The target is a carboxypeptidase regulatory-like domain-containing protein from Burkholderiales.

Target sequence: MHRTVSAFVRATTAATCLVLAAPLAFAQVPALQGQGAVRHVCGGIGSDESTAFRAAMKDHPLSLLFARASGDYLADVQVDVQDAQGKSVLSTKAAGPVCLVDLPKGTYTVHASAGSGHKVQTVTVDGTPRTADFRF

Starting minibinder: QEEYYYSKEARELLKKMKKIMRELMSGEAKNPEELWKELKKLNKRYERLAGPKGKPFFKDKDDYRFFFRFRAQ

Co-folded model of the target and the binder:
Amino acid sequence: MHRTVSAFVRATTAATCLVLAAPLAFAQVPALQGQGAVRHVCGGIGSDESTAFRAAMKDHPLSLLFARASGDYLADVQVDVQDAQGKSVLSTKAAGPVCLVDLPKGTYTVHASAGSGHKVQTVTVDGTPRTADFRF
Amino acid sequence: QEEYYYSKEARELLKKMKKIMRELMSGEAKNPEELWKELKKLNKRYERLAGPKGKPFFKDKDDYRFFFRFRAQ
Repeated sequence: MHRTVSAFVRATTAATCLVLAAPLAFAQVPALQGQGAVRHVCGGIGSDESTAFRAAMKDHPLSLLFARASGDYLADVQVDVQDAQGKSVLSTKAAGPVCLVDLPKGTYTVHASAGSGHKVQTVTVDGTPRTADFRF
Repeated sequence: QEEYYYSKEARELLKKMKKIMRELMSGEAKNPEELWKELKKLNKRYERLAGPKGKPFFKDKDDYRFFFRFRAQ
């Protein structure tokens, strides 16, 4: 004759914590500019903003990064994004070393100018996040 | 992610510091040494206002390269 003592299963999680406001929320990516399918934001200056922009790169079809060959990041880079017909669809002076760019699927030519340097890359926006790394 | 609010004065200092840093990072600053002096002065004041719970503008105070998480490697 076996007597089994029922153990009380206390799966009692004091599940108090419904809304855990992000207690470590650092600087967010600023709001994207533009209307419709062409939107962008540039930044990444300061430790917290730089972290936020890097984390957001995976959430945008195109990211632009500007640095010297030495690895020093650049800002104030003049950016012109042209579609396959050569029409400028985005023109901005980058407020920081990173731009997050939303564009329709397609092939684009990105012109980046810093100081006396000018660089050009062709990029394809196809749903996979991509980074164009510009070294001056 | 949600932005944390700092005092109004601390937020204004942060804006000014970012503007100076943007000019330094352009590679075209006319007086970069003067801008560095100003940035360091503003950063000391910013750190005092933001307090120990505020997020620092520089990850490492002795790092003159400015830690942006994007290393070009």

Every structure and every effect on binding described here is a computational prediction, not a measurement.

## Round 1: R22W+R71Y

R22W+R71Y is predicted to diminish binding sharply. In the parent, the best design so far, binder R22 lies against target I45, D76 and A95 and forms a salt bridge with D76, while R71's backbone hydrogen-bonds to target Y73. The variant cannot be placed reliably. Losing the salt bridge is a plausible cause, though either mutation could be responsible.

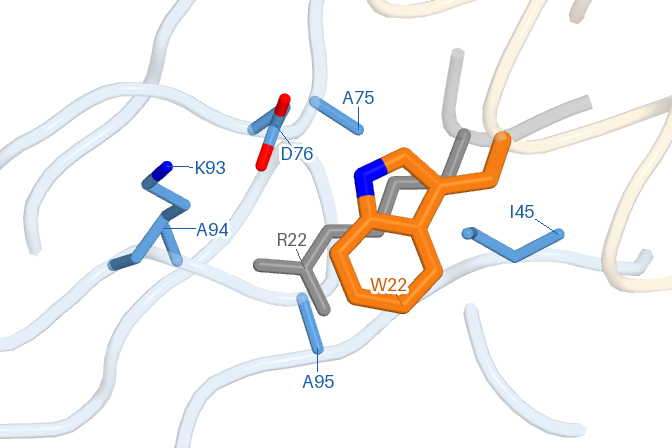
R22W near target I45, D76 and A95, with the old side chain gray, the new one orange and target residues blue. Each close-up shows one of several predicted models, with close polar atoms joined by dashes; only those that persist from model to model count as bonds in the text.

## Round 2: M25E+R69L

Predicted binding is greatly reduced by M25E+R69L. Binder M25, on helix 1, nestles among target I45, Y73, L74, A75 and P97, whereas loop residue R69 only grazes Y73. No dependable pose emerges, perhaps because burying a charged glutamate in that largely hydrophobic patch is costly, although M25E is not tested alone.

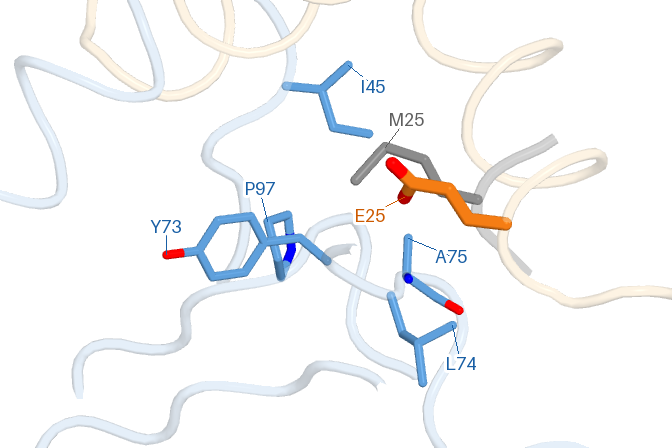
M25E, overlaid on the parent's pose, among target I45, Y73, L74 and P97.

## Round 3: R22A

R22A alone has a negative predicted effect. Alanine can neither pair with target D76 nor reach across I45 and A95, and the binder's placement becomes uncertain. Arginine's charge, length or both appear to matter.

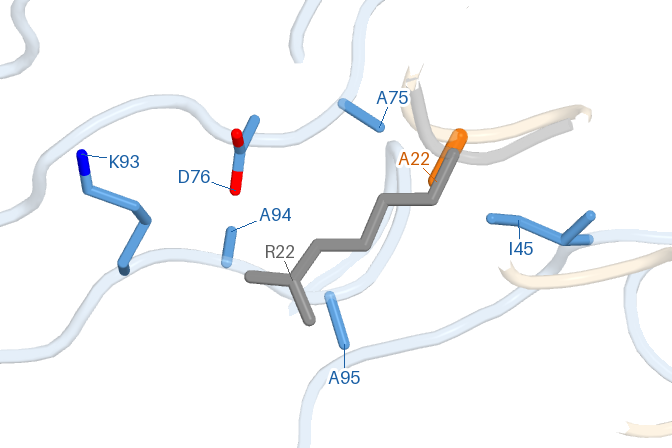
R22A, overlaid on the parent's pose, near target I45, D76 and A95.

## Round 4: P56K

P56K is predicted to boost binding and is carried forward. The binder's loop proline only brushes target S47. In a shifted pose, lysine rests against target D48 and hydrogen-bonds to it through the backbone. Proline is rigid and lacks an amide hydrogen, so the gain may owe more to a freed backbone than to added charge.

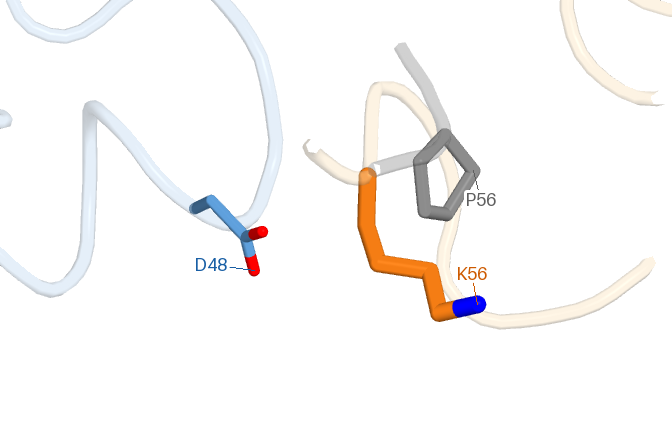
P56K beside target D48.

## Round 5: S26P+E28Y

The predicted effect of S26P+E28Y is strongly negative. In the loop after helix 1, binder S26 touches target D76 and E28 skims G115. The variant has no reliable pose. Proline might distort the backbone beside binder M25, but the bulky tyrosine could also contribute.

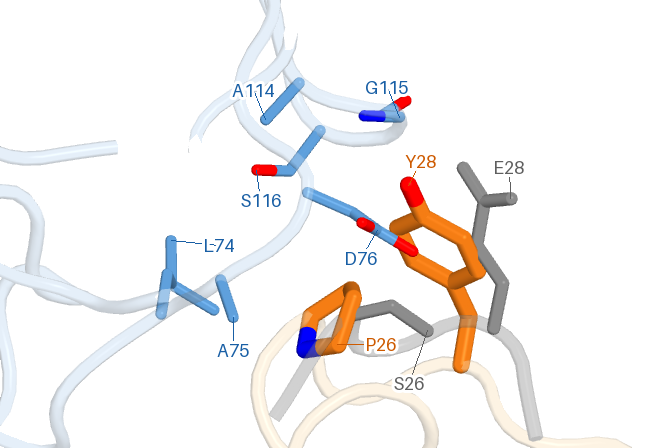
S26P+E28Y, overlaid on the parent's pose, near target D76 and G115.

## Round 6: R22A+R71V

With R22A+R71V, predicted binding is much reduced, and the binder cannot be docked with confidence. Binder R71 now makes only glancing contact with target R135, while R22 still pairs with D76. The result agrees with round 3, but the parents differ, so the larger drop cannot simply be assigned to valine.

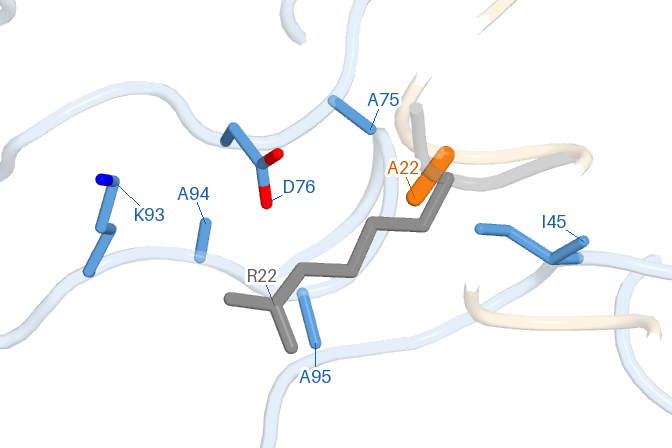
R22A near target I45, D76 and A95.

## Round 7: K55P+F68Y

Predicted binding is improved by K55P+F68Y, and both mutations join the parent. Binder loop position 55 trades packing against target D48 for faint contact with Q28 and D48. On helix 3, F68 grazes target Y73, and its replacement grazes G71. These sparse contacts do not explain the gain.

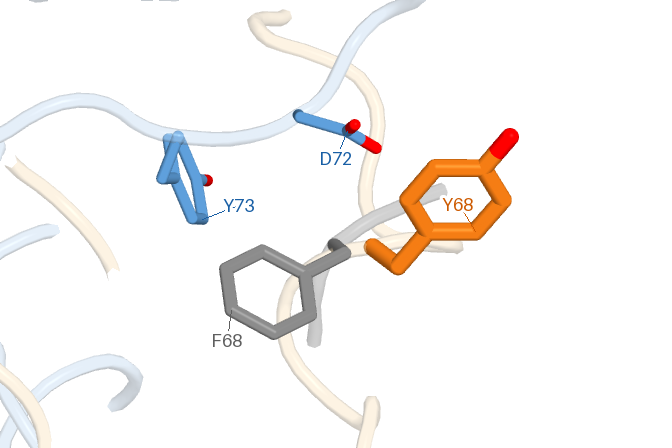
F68Y near target D72 and Y73.

## Round 8: R22M+K59T

R22M+K59T is predicted to diminish binding. Methionine keeps the packing against target I45, D76 and A95 and adds A75, but cannot form the salt bridge. Binder loop position 59 largely withdraws from target S47, the pose shifts, and binder S26 leaves D76. Packing alone may be insufficient at position 22, though K59T confounds that reading.

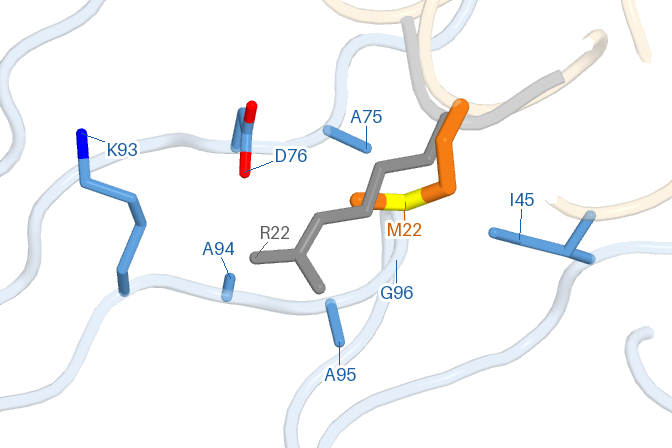
R22M against target I45, A75, D76 and A95.

## Round 9: M21V+F66L

M21V+F66L has a large negative predicted effect. Valine on helix 1 still meets target I45, and leucine on helix 3 gains contact with target D72. However, the pose moves and binder K56 loses a backbone hydrogen bond with target S47. Shorter, branched valine may seat the helix differently, but neither mutation is isolated.

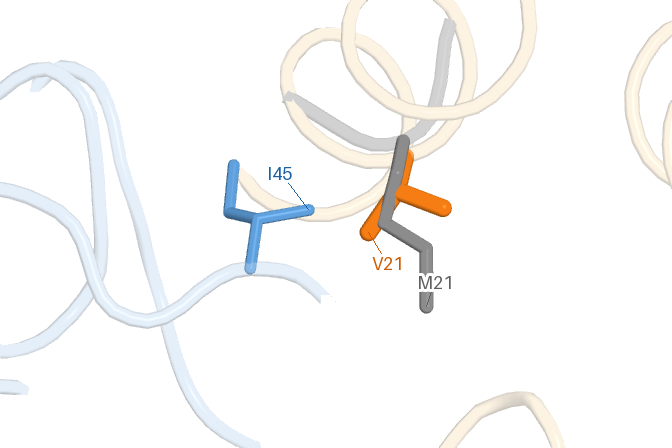
M21V beside target I45.

## Round 10: G27I+F70Y

The predicted effect of G27I+F70Y is positive, making this the new parent. Binder G27 scarcely reaches target R68, whereas I27 hydrogen-bonds to it through the backbone and covers hydrophobic L74 and A114. In another loop, binder Y70 keeps phenylalanine's contact with target Y73, adds R54, L65 and R135, and pairs backbones with G71. These gains apparently outweigh the lost contacts of binder S26 and K59 with target D76 and S47, respectively.

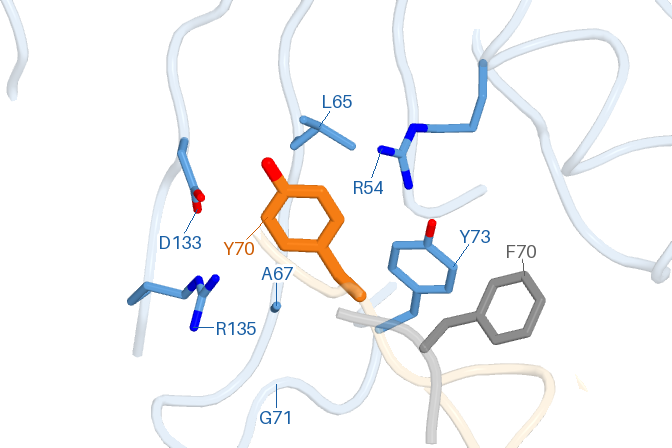
F70Y among target R54, L65, G71, Y73 and R135.

## Round 11: Y70R

Predicted binding is essentially unchanged by Y70R, and the parent keeps tyrosine. Arginine gives up tyrosine's contacts, retaining only a light touch on target Y73. Those contacts therefore seem dispensable, which hints, without proving it, that G27I mattered more in round 10.

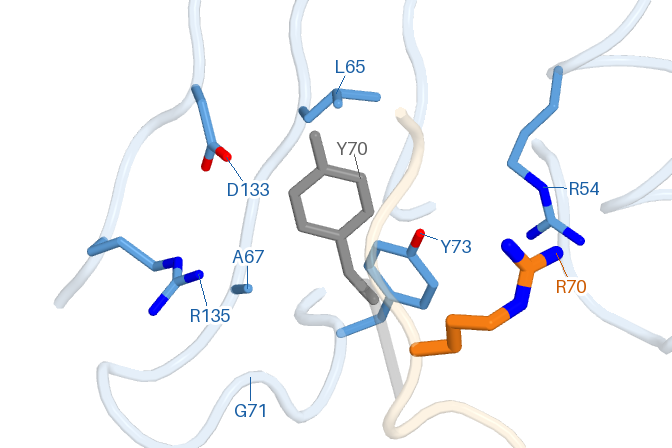
Y70R near target R54, L65, Y73 and R135.

## Round 12: K18Y

K18Y is predicted to diminish binding severely. On helix 1, lysine lies against target I45 and forms a salt bridge with E49. Tyrosine touches both and hydrogen-bonds to E49, suggesting that a bulky neutral donor is a poor substitute for the charge pair.

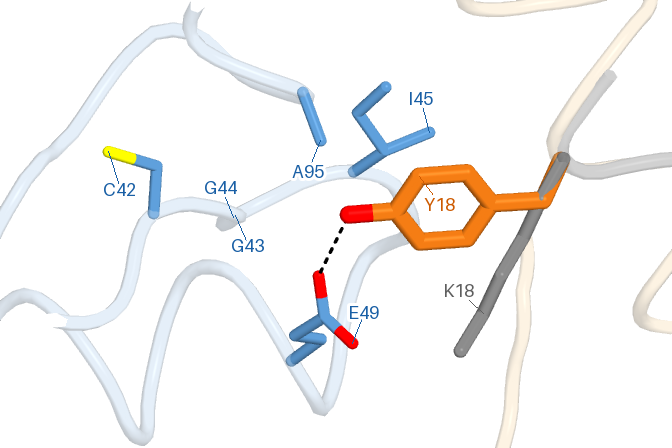
K18Y near target I45 and E49, with the parent overlaid on the new pose.

## Round 13: E2F+F57N

Predicted binding is reduced with E2F+F57N. Binder position 2 has no stable target contact before or after. Loop residue F57 covers target I45 and G46, whereas asparagine loses I45 and hydrogen-bonds to the backbone of S47 and D48. As the pose shifts, binder K18 and F58 gain contacts, but K56 loses its backbone bonds to target S47 and D48. Disturbing this loop is the likelier cause.

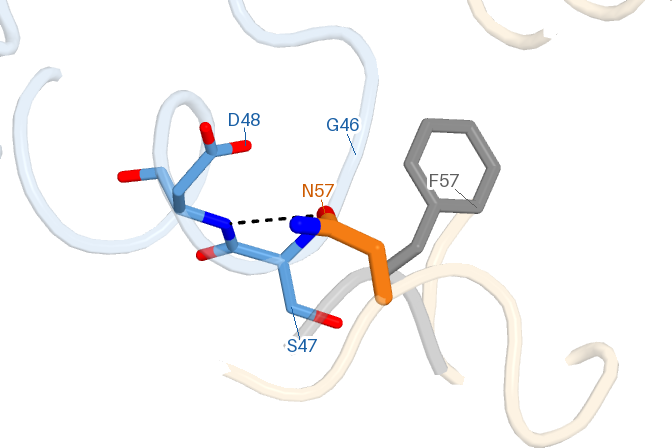
F57N near target G46, S47 and D48, with the parent overlaid on the new pose.

## Round 14: K18R+Y68F

For K18R+Y68F, the predicted effect is negative. In a shifted pose, arginine touches target I45 and E49 and bonds to I45's backbone, but the salt bridge moves to D48. In the current parent, binder Y68 packs and hydrogen-bonds with target G46 and Y73; phenylalanine keeps only the Y73 packing. Either the redirected charge or the missing hydroxyl could account for the loss.

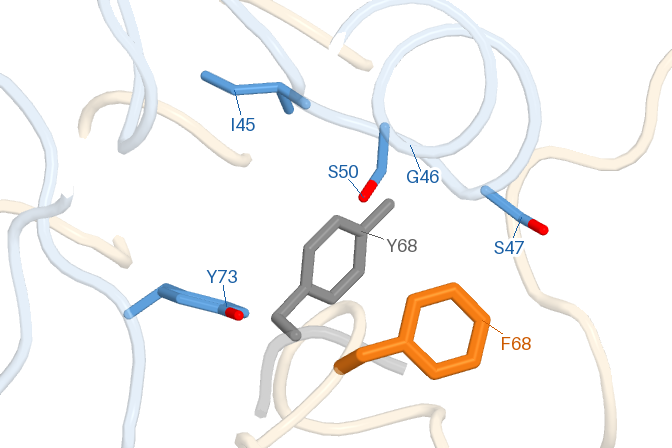
Y68F near target G46 and Y73.

## Round 15: R69T

R69T is predicted to diminish binding. By now, binder R69 forms a salt bridge with target D72. Short, neutral threonine makes no lasting contact and the pose moves, suggesting that this charge pair helps hold the loop in place.

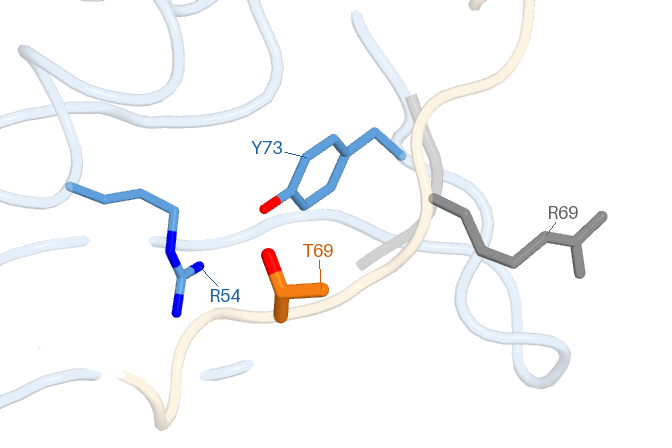
R69T near target R54 and Y73, with the parent overlaid on the new pose.

## Round 16: K18E+K56R

K18E+K56R leaves predicted binding greatly reduced. Glutamate puts a negative charge near target E49, and arginine keeps just one backbone hydrogen bond to target D48. The binder shifts, bringing E18 and P55 against target F26, while its Y68 and Y70 lose contacts. Charge repulsion is a likely contributor, though K56R may share the blame.

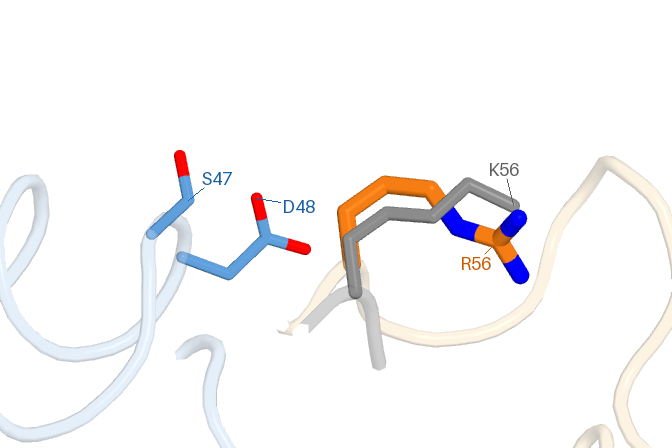
K56R beside target S47 and D48.

## What the predictions favor

The best design comes from round 10 and carries G27I+K55P+P56K+F68Y+F70Y. Its predicted binding is greatly improved over the start, and its interface is modelled with confidence.

Final sequence: QEEYYYSKEARELLKKMKKIMRELMSIEAKNPEELWKELKKLNKRYERLAGPKGPKFFKDKDDYRFFYRYRAQ

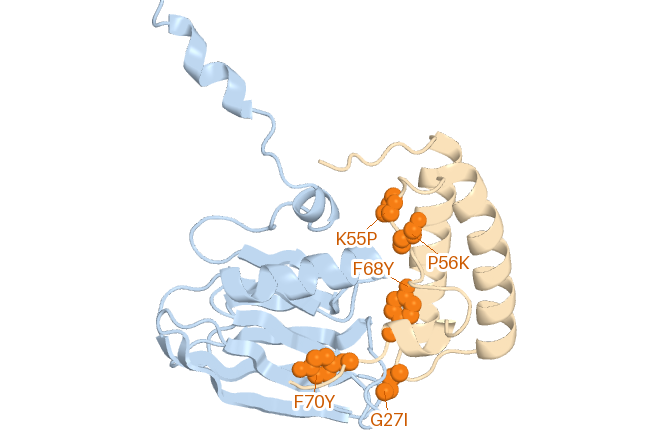
The final complex, with the target pale blue, the binder pale orange and the mutated side chains as orange spheres.

The predictions favor a binder helix that surrounds target I45 with nonpolar packing and places positive charges at the flanking acids. Binder M21 and M25 supply packing, while K18 and R22 pair with target E49 and D76. Binder R69 adds a salt bridge to target D72, and a hydrophobic residue at position 27 extends coverage to target L74 and A114. Single mutations support the three basic residues; the evidence for the hydrophobic ones comes from paired changes.

Along target G46 to D48, the preferred binder offers a backbone free to hydrogen-bond at position 56, an aromatic ring at 57 and probably tyrosine at 68. Position 70 is more tolerant, accepting tyrosine or arginine. The predictions argue against removing or reversing the salt-bridging charges and against proline at 56. More tentatively, they disfavor a charge at 25, a shorter side chain at 21 and proline at 26.